Client: The target is ribosomal RNA small subunit methyltransferase G from Escherichia coli: MLNKLSLLLKDAGISLTDHQKNQLIAYVNMLHKWNKAYNLTSVRDPNEMLVRHILDSIVVAPYLQGERFIDVGTGPGLPGIPLSIVRPEAHFTLLDSLGKRVRFLRQVQHELKLENIEPVQSRVEEFPSEPPFDGVISRAFASLNDMVSWCHHLPGEQGRFYALKGQMPEDEIALLPEEYQVESVVKLQVPALDGERHLVVIKANKI

The starting design is a 73-residue minibinder: GITPEERRRIDAFARRLVERLRPRGFREEDFRNSPTAKTGSVRDLLYYISENFMLRPEDAEQISEALDILKRE

This is the structural model for those sequences.
Amino acid sequence: MLNKLSLLLKDAGISLTDHQKNQLIAYVNMLHKWNKAYNLTSVRDPNEMLVRHILDSIVVAPYLQGERFIDVGTGPGLPGIPLSIVRPEAHFTLLDSLGKRVRFLRQVQHELKLENIEPVQSRVEEFPSEPPFDGVISRAFASLNDMVSWCHHLPGEQGRFYALKGQMPEDEIALLPEEYQVESVVKLQVPALDGERHLVVIKANKI
Amino acid sequence: GITPEERRRIDAFARRLVERLRPRGFREEDFRNSPTAKTGSVRDLLYYISENFMLRPEDAEQISEALDILKRE
Repeated sequence: MLNKLSLLLKDAGISLTDHQKNQLIAYVNMLHKWNKAYNLTSVRDPNEMLVRHILDSIVVAPYLQGERFIDVGTGPGLPGIPLSIVRPEAHFTLLDSLGKRVRFLRQVQHELKLENIEPVQSRVEEFPSEPPFDGVISRAFASLNDMVSWCHHLPGEQGRFYALKGQMPEDEIALLPEEYQVESVVKLQVPALDGERHLVVIKANKI
Repeated sequence: GITPEERRRIDAFARRLVERLRPRGFREEDFRNSPTAKTGSVRDLLYYISENFMLRPEDAEQISEALDILKRE
């Protein structure tokens, strides 16, 4: 597992410490173990998790601006746990409404000694915006309009939405409400991943 | 295994859930082209929905219960 992770990181041009790599592997091992009872992911092979969960998450890290993030609908901690490991200087709130997922996140926090995450069981519309977040991250919305609708209260005035999409979402971008604009679209390079990945960065318009 | 009644309840739940998600961007071809749709089963579908849609807590709980039941296959 470590050798495969190291090759994938090299292919992605990502440098991590031995400690960060060991944390990512520990997370994959925990995910694999708990998945038997908790149905946390459709990906059953730990080696496949290195591509479809770990690399797919951490390639987003260089684009995150700020220090305070919320991962909405984090599920078993994706992308939030891998991001918190590679950005230890930032803080990540990990929000999901399902209790068994949050119990898993708390166990990950304990075993990996992650000091920069806060697992929370809550409905997103009920979660307070104070202090506001620098970024709202999610892979759990099929449409950009849903994301901004459900999460509009979370970012501060200069905050951003970070939407994780497969294909380039041209139609969804065209349908965004006028109070939002796409600041950038990044085609992410995820080693060994079949298919496309895009990061859509959205800001609220000041006017 | 699972009983025919359990399968019927899960199938009916999945159908109603898909219909609620169509206005929010659910498309069968997106599911079928997803790596999650290995066999195209209801189990695969529930994982796909869970991974790609923000759900009401009630629906997320029902998916979790359905997946527990489907495990017995």

How does it sit?

Consultant: Every structure and binding effect here is computed, not measured. On the binder's third helix, Y47 lies against target N39, T41 and S42. In the following loop, F53 and M54 form backbone hydrogen bonds with target A140, and M54 nestles among target V72, F141 and W150. The fourth helix runs past target R123, L98 and K100 to N39 and A37. This design is our first incumbent, the best so far, on which substitutions are made.

Client: Up, down or flat: where does predicted binding go with Y47Q, P57E and L67H?

Consultant: Far down. Binder Y47 and L67 both rest on target N39 in the incumbent, and P57 on target S97 and R123. The new design cannot be placed reliably, so its contacts are unknown. Replacing these packing residues with more polar ones plausibly undermines the fit.

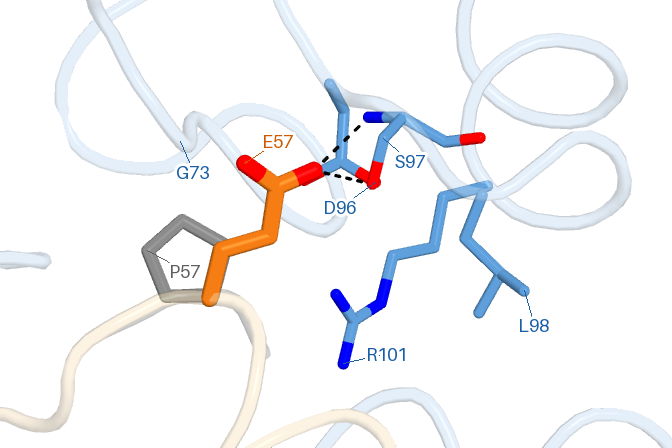
P57E near target G73, D96, S97, L98 and R101, with the old binder laid onto the new pose, the old side chain gray, the new one orange and target residues blue. The close-ups each come from a single predicted structure, whose polar contacts are dashed; the description keeps to bonds found in a majority of the models.

Client: Do T36Q and R43Y sacrifice binding strength?

Consultant: No, predicted strength is preserved. Binder position 36 only grazes the target either way. Y43 replaces a like-charge approach to target R44 with a hydrogen bond, but binder S50 loses its bond to target R101, perhaps offsetting that. The incumbent stays.

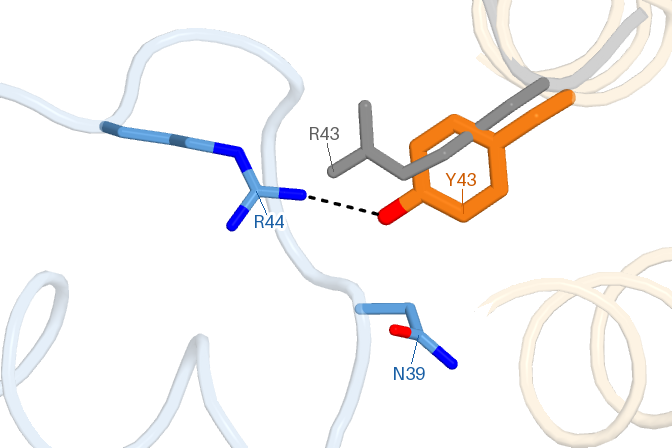
R43Y with target N39 and R44.

Client: Suppose K38R, M54Y and P57R are present. Is this a poorer binder?

Consultant: Yes, it is predicted to be poorer. Binder R38 gains a salt bridge to target E48, and Y54 reaches target R123 and V124, hydrogen-bonding to the latter's backbone. However, R57 gives up proline's packing, binder E58 loses its salt bridge to target R123, and binder E51 lets go of target S42. Those losses may outweigh the gains.

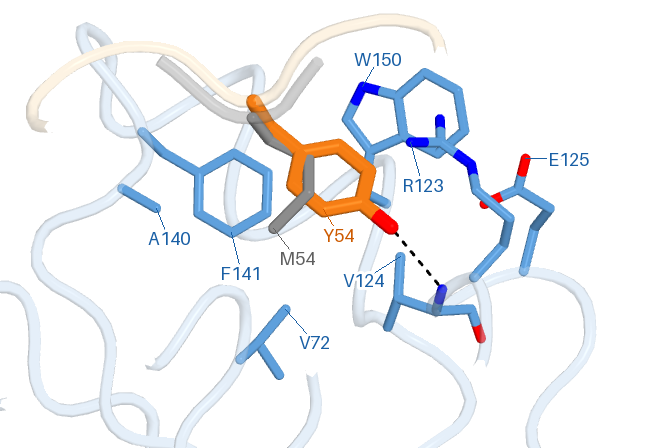
M54Y with target R123, V124, A140, F141 and W150.

Client: Would M54F, P57R and K71R be a gain or a loss?

Consultant: A predicted loss. F54 packs more widely than methionine, adding target G73, L95 and V124, and R71 adds a bond to target N39. But R57 brings positive charge close to target R123, whose salt bridge with binder E58 disappears. Repulsion there is a possible cause.

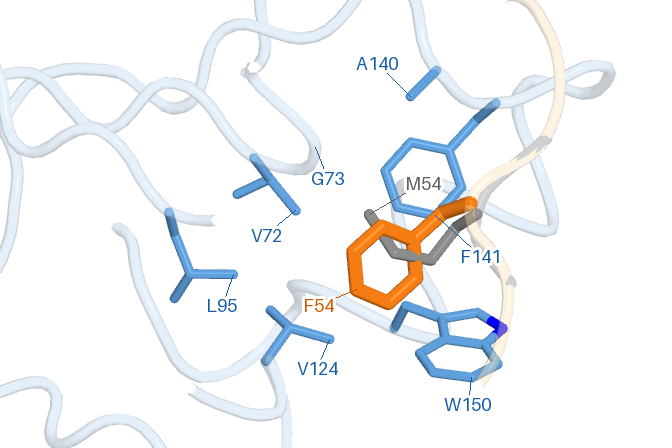
M54F with target V72, G73, L95, V124, F141 and W150.

Client: Up, down or flat for E51W with N52Y?

Consultant: Sharply down, in the prediction. In the incumbent, binder E51 hydrogen-bonds to target S42, and binder N52 pairs backbones with target A142. No trustworthy arrangement emerges afterward. Two bulky rings may overcrowd the end of the third helix, though there are no contacts to confirm it.

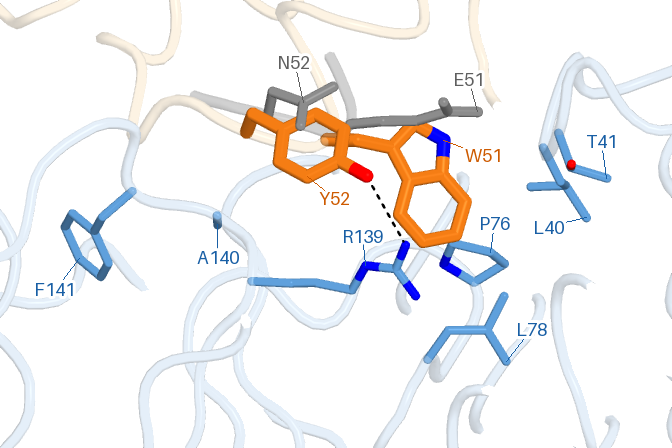
E51W and N52Y with target L40, T41, R139, A140 and F141.

Client: Do F53V, D68Q and K71Y cost any strength?

Consultant: No, modelled strength holds, and the incumbent remains. V53 loses the backbone bond to target A140, Q68 loses the salt bridge to target K100, and Y71 leaves target K36 and A37 for R44. New contacts, including a salt bridge from binder R27 to target D171, may compensate.

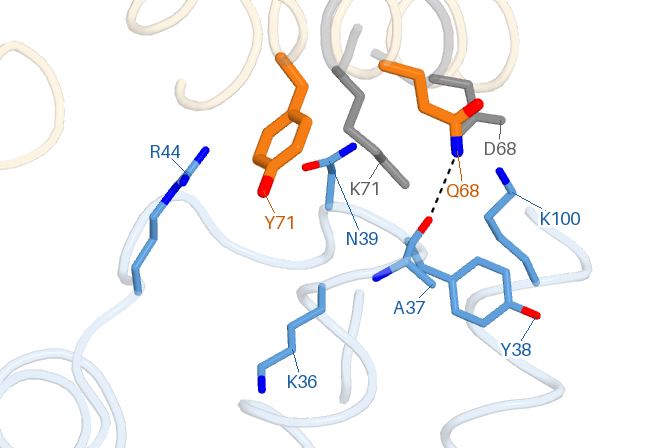
K71Y and D68Q with target K36, A37, N39, R44 and K100.

Client: With Y47F, P57R and S64D, would the binder be poorer?

Consultant: No, it is expected to be about as good, so nothing carries forward. F47 keeps tyrosine's packing but loses its hydrogen bond to target N39. D64 bonds to that asparagine and turns serine's hydrogen bond with target K100 into a salt bridge. R57 again loses proline's packing, and binder E58 parts from target R123.

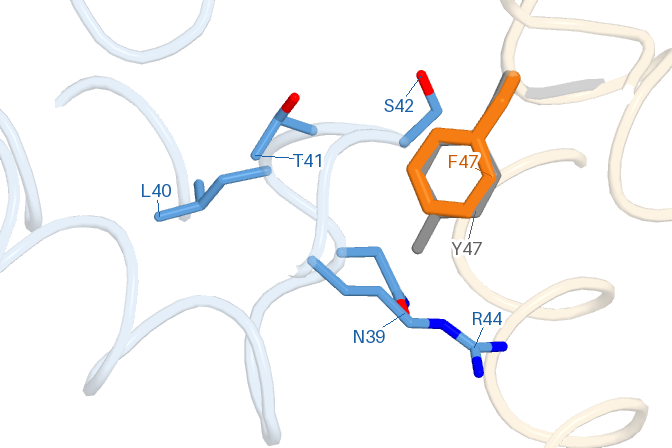
Y47F with target N39, L40, T41, S42 and R44.

Client: Are Y47F and S64D alone a gain or a loss?

Consultant: A predicted gain, making this the incumbent. F47 still covers target N39, T41 and S42, while D64 engages target N39 and K100. A carboxylate suits that spot because it can accept a hydrogen bond while pairing with lysine, although the two substitutions cannot be credited separately. The previous design differs only by P57R, which therefore appears harmful in this setting.

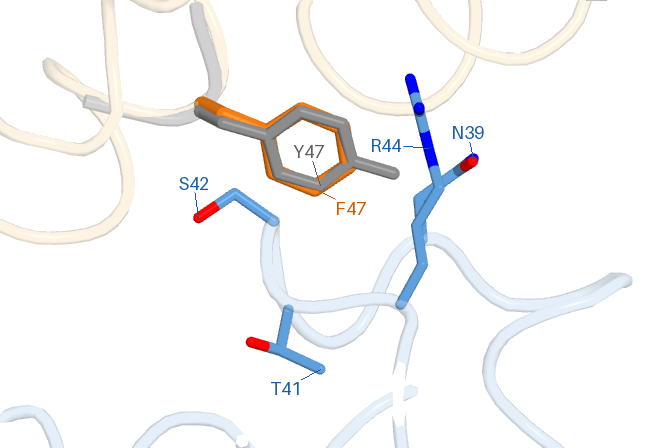
Y47F with target N39, T41, S42 and R44.

Client: Do F47S and D68F send binding up, down or nowhere?

Consultant: Predicted binding goes far down. Serine loses the ring's packing and merely brushes target S42, while F68 cannot supply aspartate's hydrogen bond to target N39. The backbone bonds to target A140 and A142 vanish too, suggesting that the patch around target N39 helps seat the whole binder.

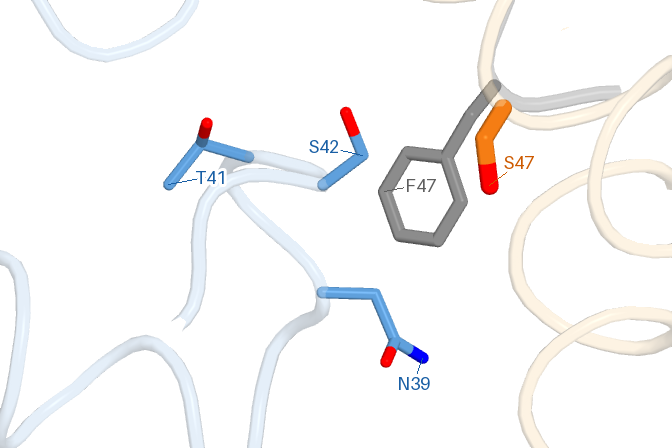
F47S with target N39, T41 and S42.

Client: Do M54Y, P57R and A60E sacrifice strength?

Consultant: No, predicted strength improves, and this becomes the incumbent. Y54 trades target V72 for R123 and W150, and adds a hydrogen bond to the target's V124 backbone. Where alanine hardly reaches the target, E60 forms a salt bridge with target R101. R57 makes only glancing contact. M54Y and P57R also appear in an earlier, poorer design, so E60, the absence of K38R or the changed background may make the difference.

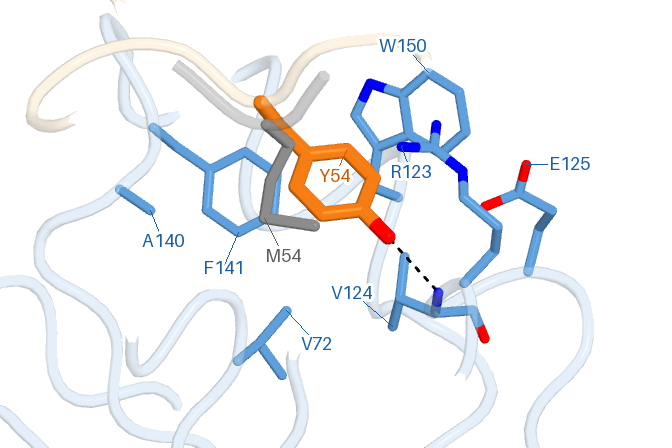
M54Y with target V72, R123, V124, F141 and W150.

Client: Suppose we add N33R, T36V and K71R. Is the binder poorer?

Consultant: No, it is modelled as about equal. Binder position 33 still has no lasting contact, V36 settles against target S42, and R71 keeps lysine's hydrogen bonds while leaning on target A37. The extra packing brings no evident benefit, and the incumbent stands.

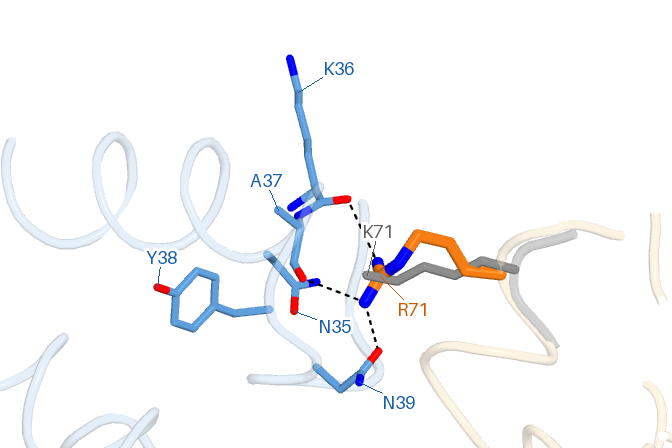
K71R with target N35, K36, A37, Y38 and N39.

Client: K38R with K71R: gain or loss?

Consultant: Neither, by prediction, so neither is kept. R38 loses lysine's salt bridge to target E48 and sits near target R44. R71 packs against target A37 but drops the bond to target K36. New packing of binder T36 on target S42 may help balance this.

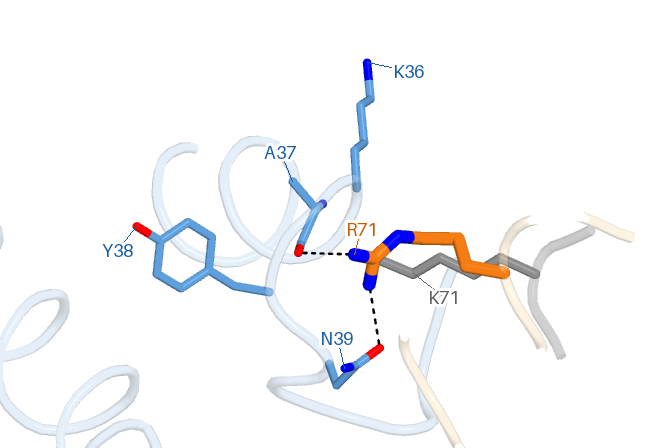
K71R with target K36, A37, Y38 and N39.

Client: Up, down or flat with S50E, N52H and R57H?

Consultant: Flat, as computed, leaving the incumbent in place. E50 converts a hydrogen bond with target R101 into a salt bridge, H52 retains the backbone bond to target A142, and H57 finds target L98. Meanwhile binder R24 loses its salt bridge to target D146, so the changes may cancel.

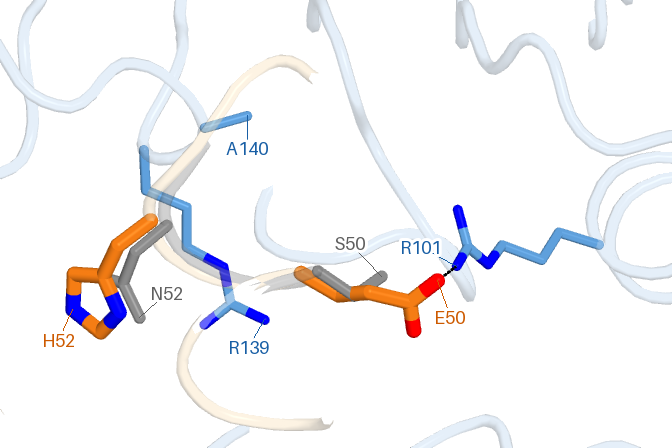
N52H and S50E with target R101, R139 and A140.

Client: Is strength sacrificed by F53Q, R57L and D68N?

Consultant: No, it is predicted to hold, and the incumbent is unchanged. Q53 keeps phenylalanine's contacts with target A140 and A142, N68 still bonds to target N39, and L57 stays peripheral. Neither the ring at binder position 53 nor the charge at 68 seems essential here.

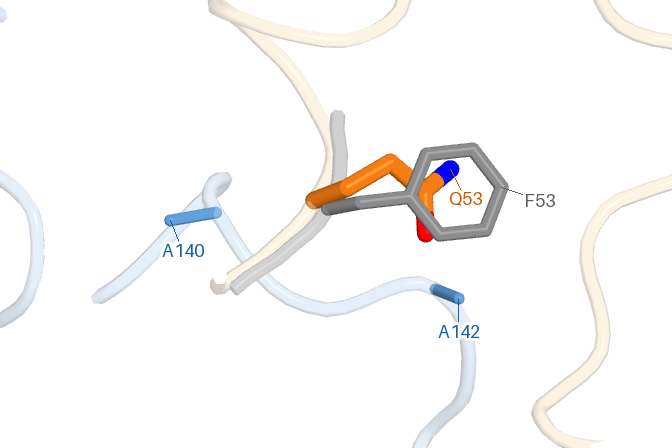
F53Q with target A140 and A142.

Client: Would R16E and Y54M make a poorer binder?

Consultant: Yes, a poorer one is predicted. Methionine keeps the backbone bond to target A140 but gives up tyrosine's contacts with target R123, V124 and W150, shifting toward V72 and G73. Binder position 16 has no stable contact either way, which points to Y54M without ruling out an effect of the charge reversal.

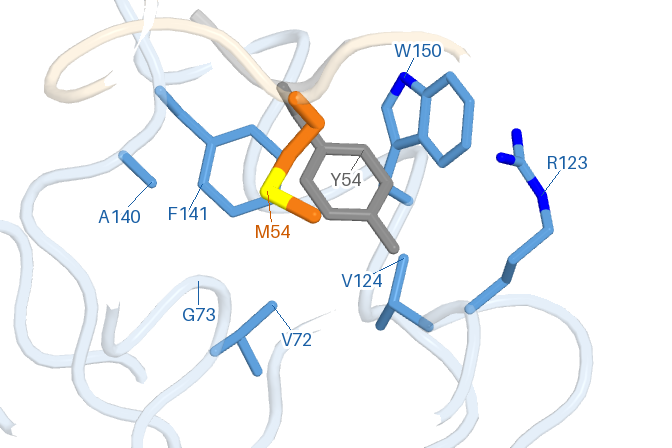
Y54M with target V72, G73, R123, V124, F141 and W150.

Client: Would E60Q and A66F be a gain or a loss?

Consultant: An expected loss. Neutral Q60 hydrogen-bonds to target S97 in place of the salt bridge to target R101, while binder position 66 makes no steady contact. That suggests the negative charge matters, though F66 could affect the binder's own fold.

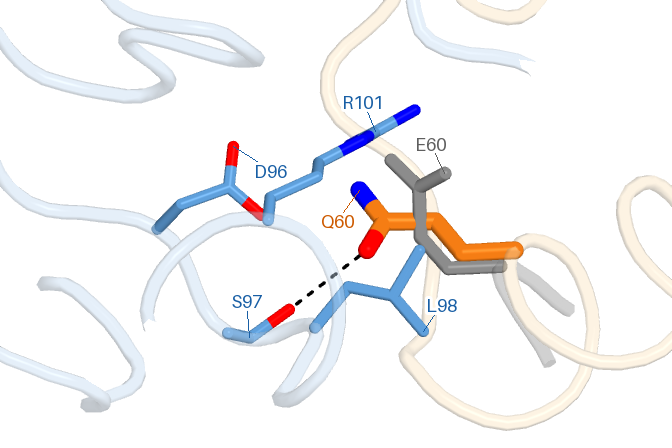
E60Q with target D96, S97, L98 and R101.

Client: Up, down or flat for A12D, N33R and R56P?

Consultant: Slightly up in the prediction, so all three are kept. D12 has no steady contact, R33 now skims target Q167, and P56, like the arginine, only grazes target R123. Elsewhere, binder R43 takes over from binder E51 in bonding to target S42. Proline might stiffen the loop, but the contacts do not clearly explain the gain.

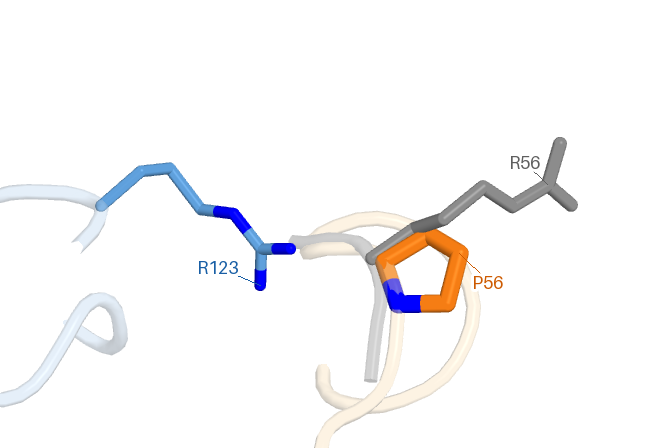
R56P with target R123.

Client: Which design is best overall?

Consultant: This last one, carrying A12D, N33R, Y47F, M54Y, R56P, P57R, A60E and S64D. It is predicted to bind far better than the start, with a confidently modelled interface. Its sequence is: GITPEERRRIDDFARRLVERLRPRGFREEDFRRSPTAKTGSVRDLLFYISENFYLPREDEEQIDEALDILKRE

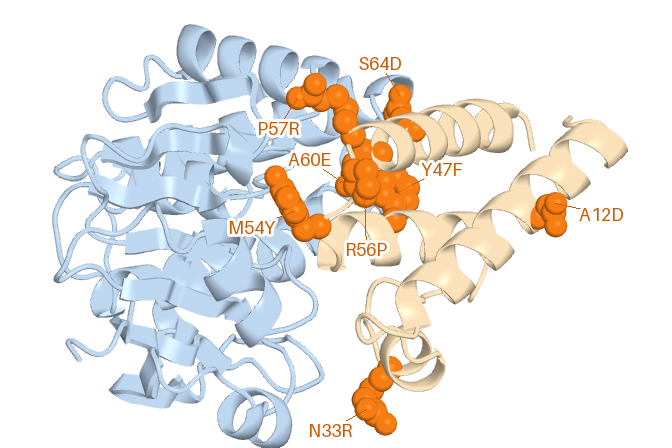
The whole final complex, with the target pale blue, the binder pale orange and side chains that differ from the start as orange spheres.

Client: So what does this target want from a binder?

Consultant: The predictions favor two aromatic anchors: phenylalanine at binder position 47, over target N39, T41 and S42, and tyrosine at binder position 54, against target R123, V124, F141 and W150. They also favor acidic side chains on the fourth helix, with E60 facing target R101 and D64 facing target K100 and N39. These preferences are inferred from substitutions made in groups.

Binder positions 52 to 54 supply backbone bonds to target A140 and A142, and polar side chains at binder positions 68 and 71 bond to the target's K36 to N39 stretch. Positions 53, 68 and 71 of the binder tolerate some variety.

The predictions disfavor combinations that replace the ring at binder position 47 with a smaller polar residue, put bulky aromatics at both 51 and 52, or neutralize 60. Arginine at 57 is not worth copying just because the best design carries it: in the one direct comparison, proline is predicted to do better.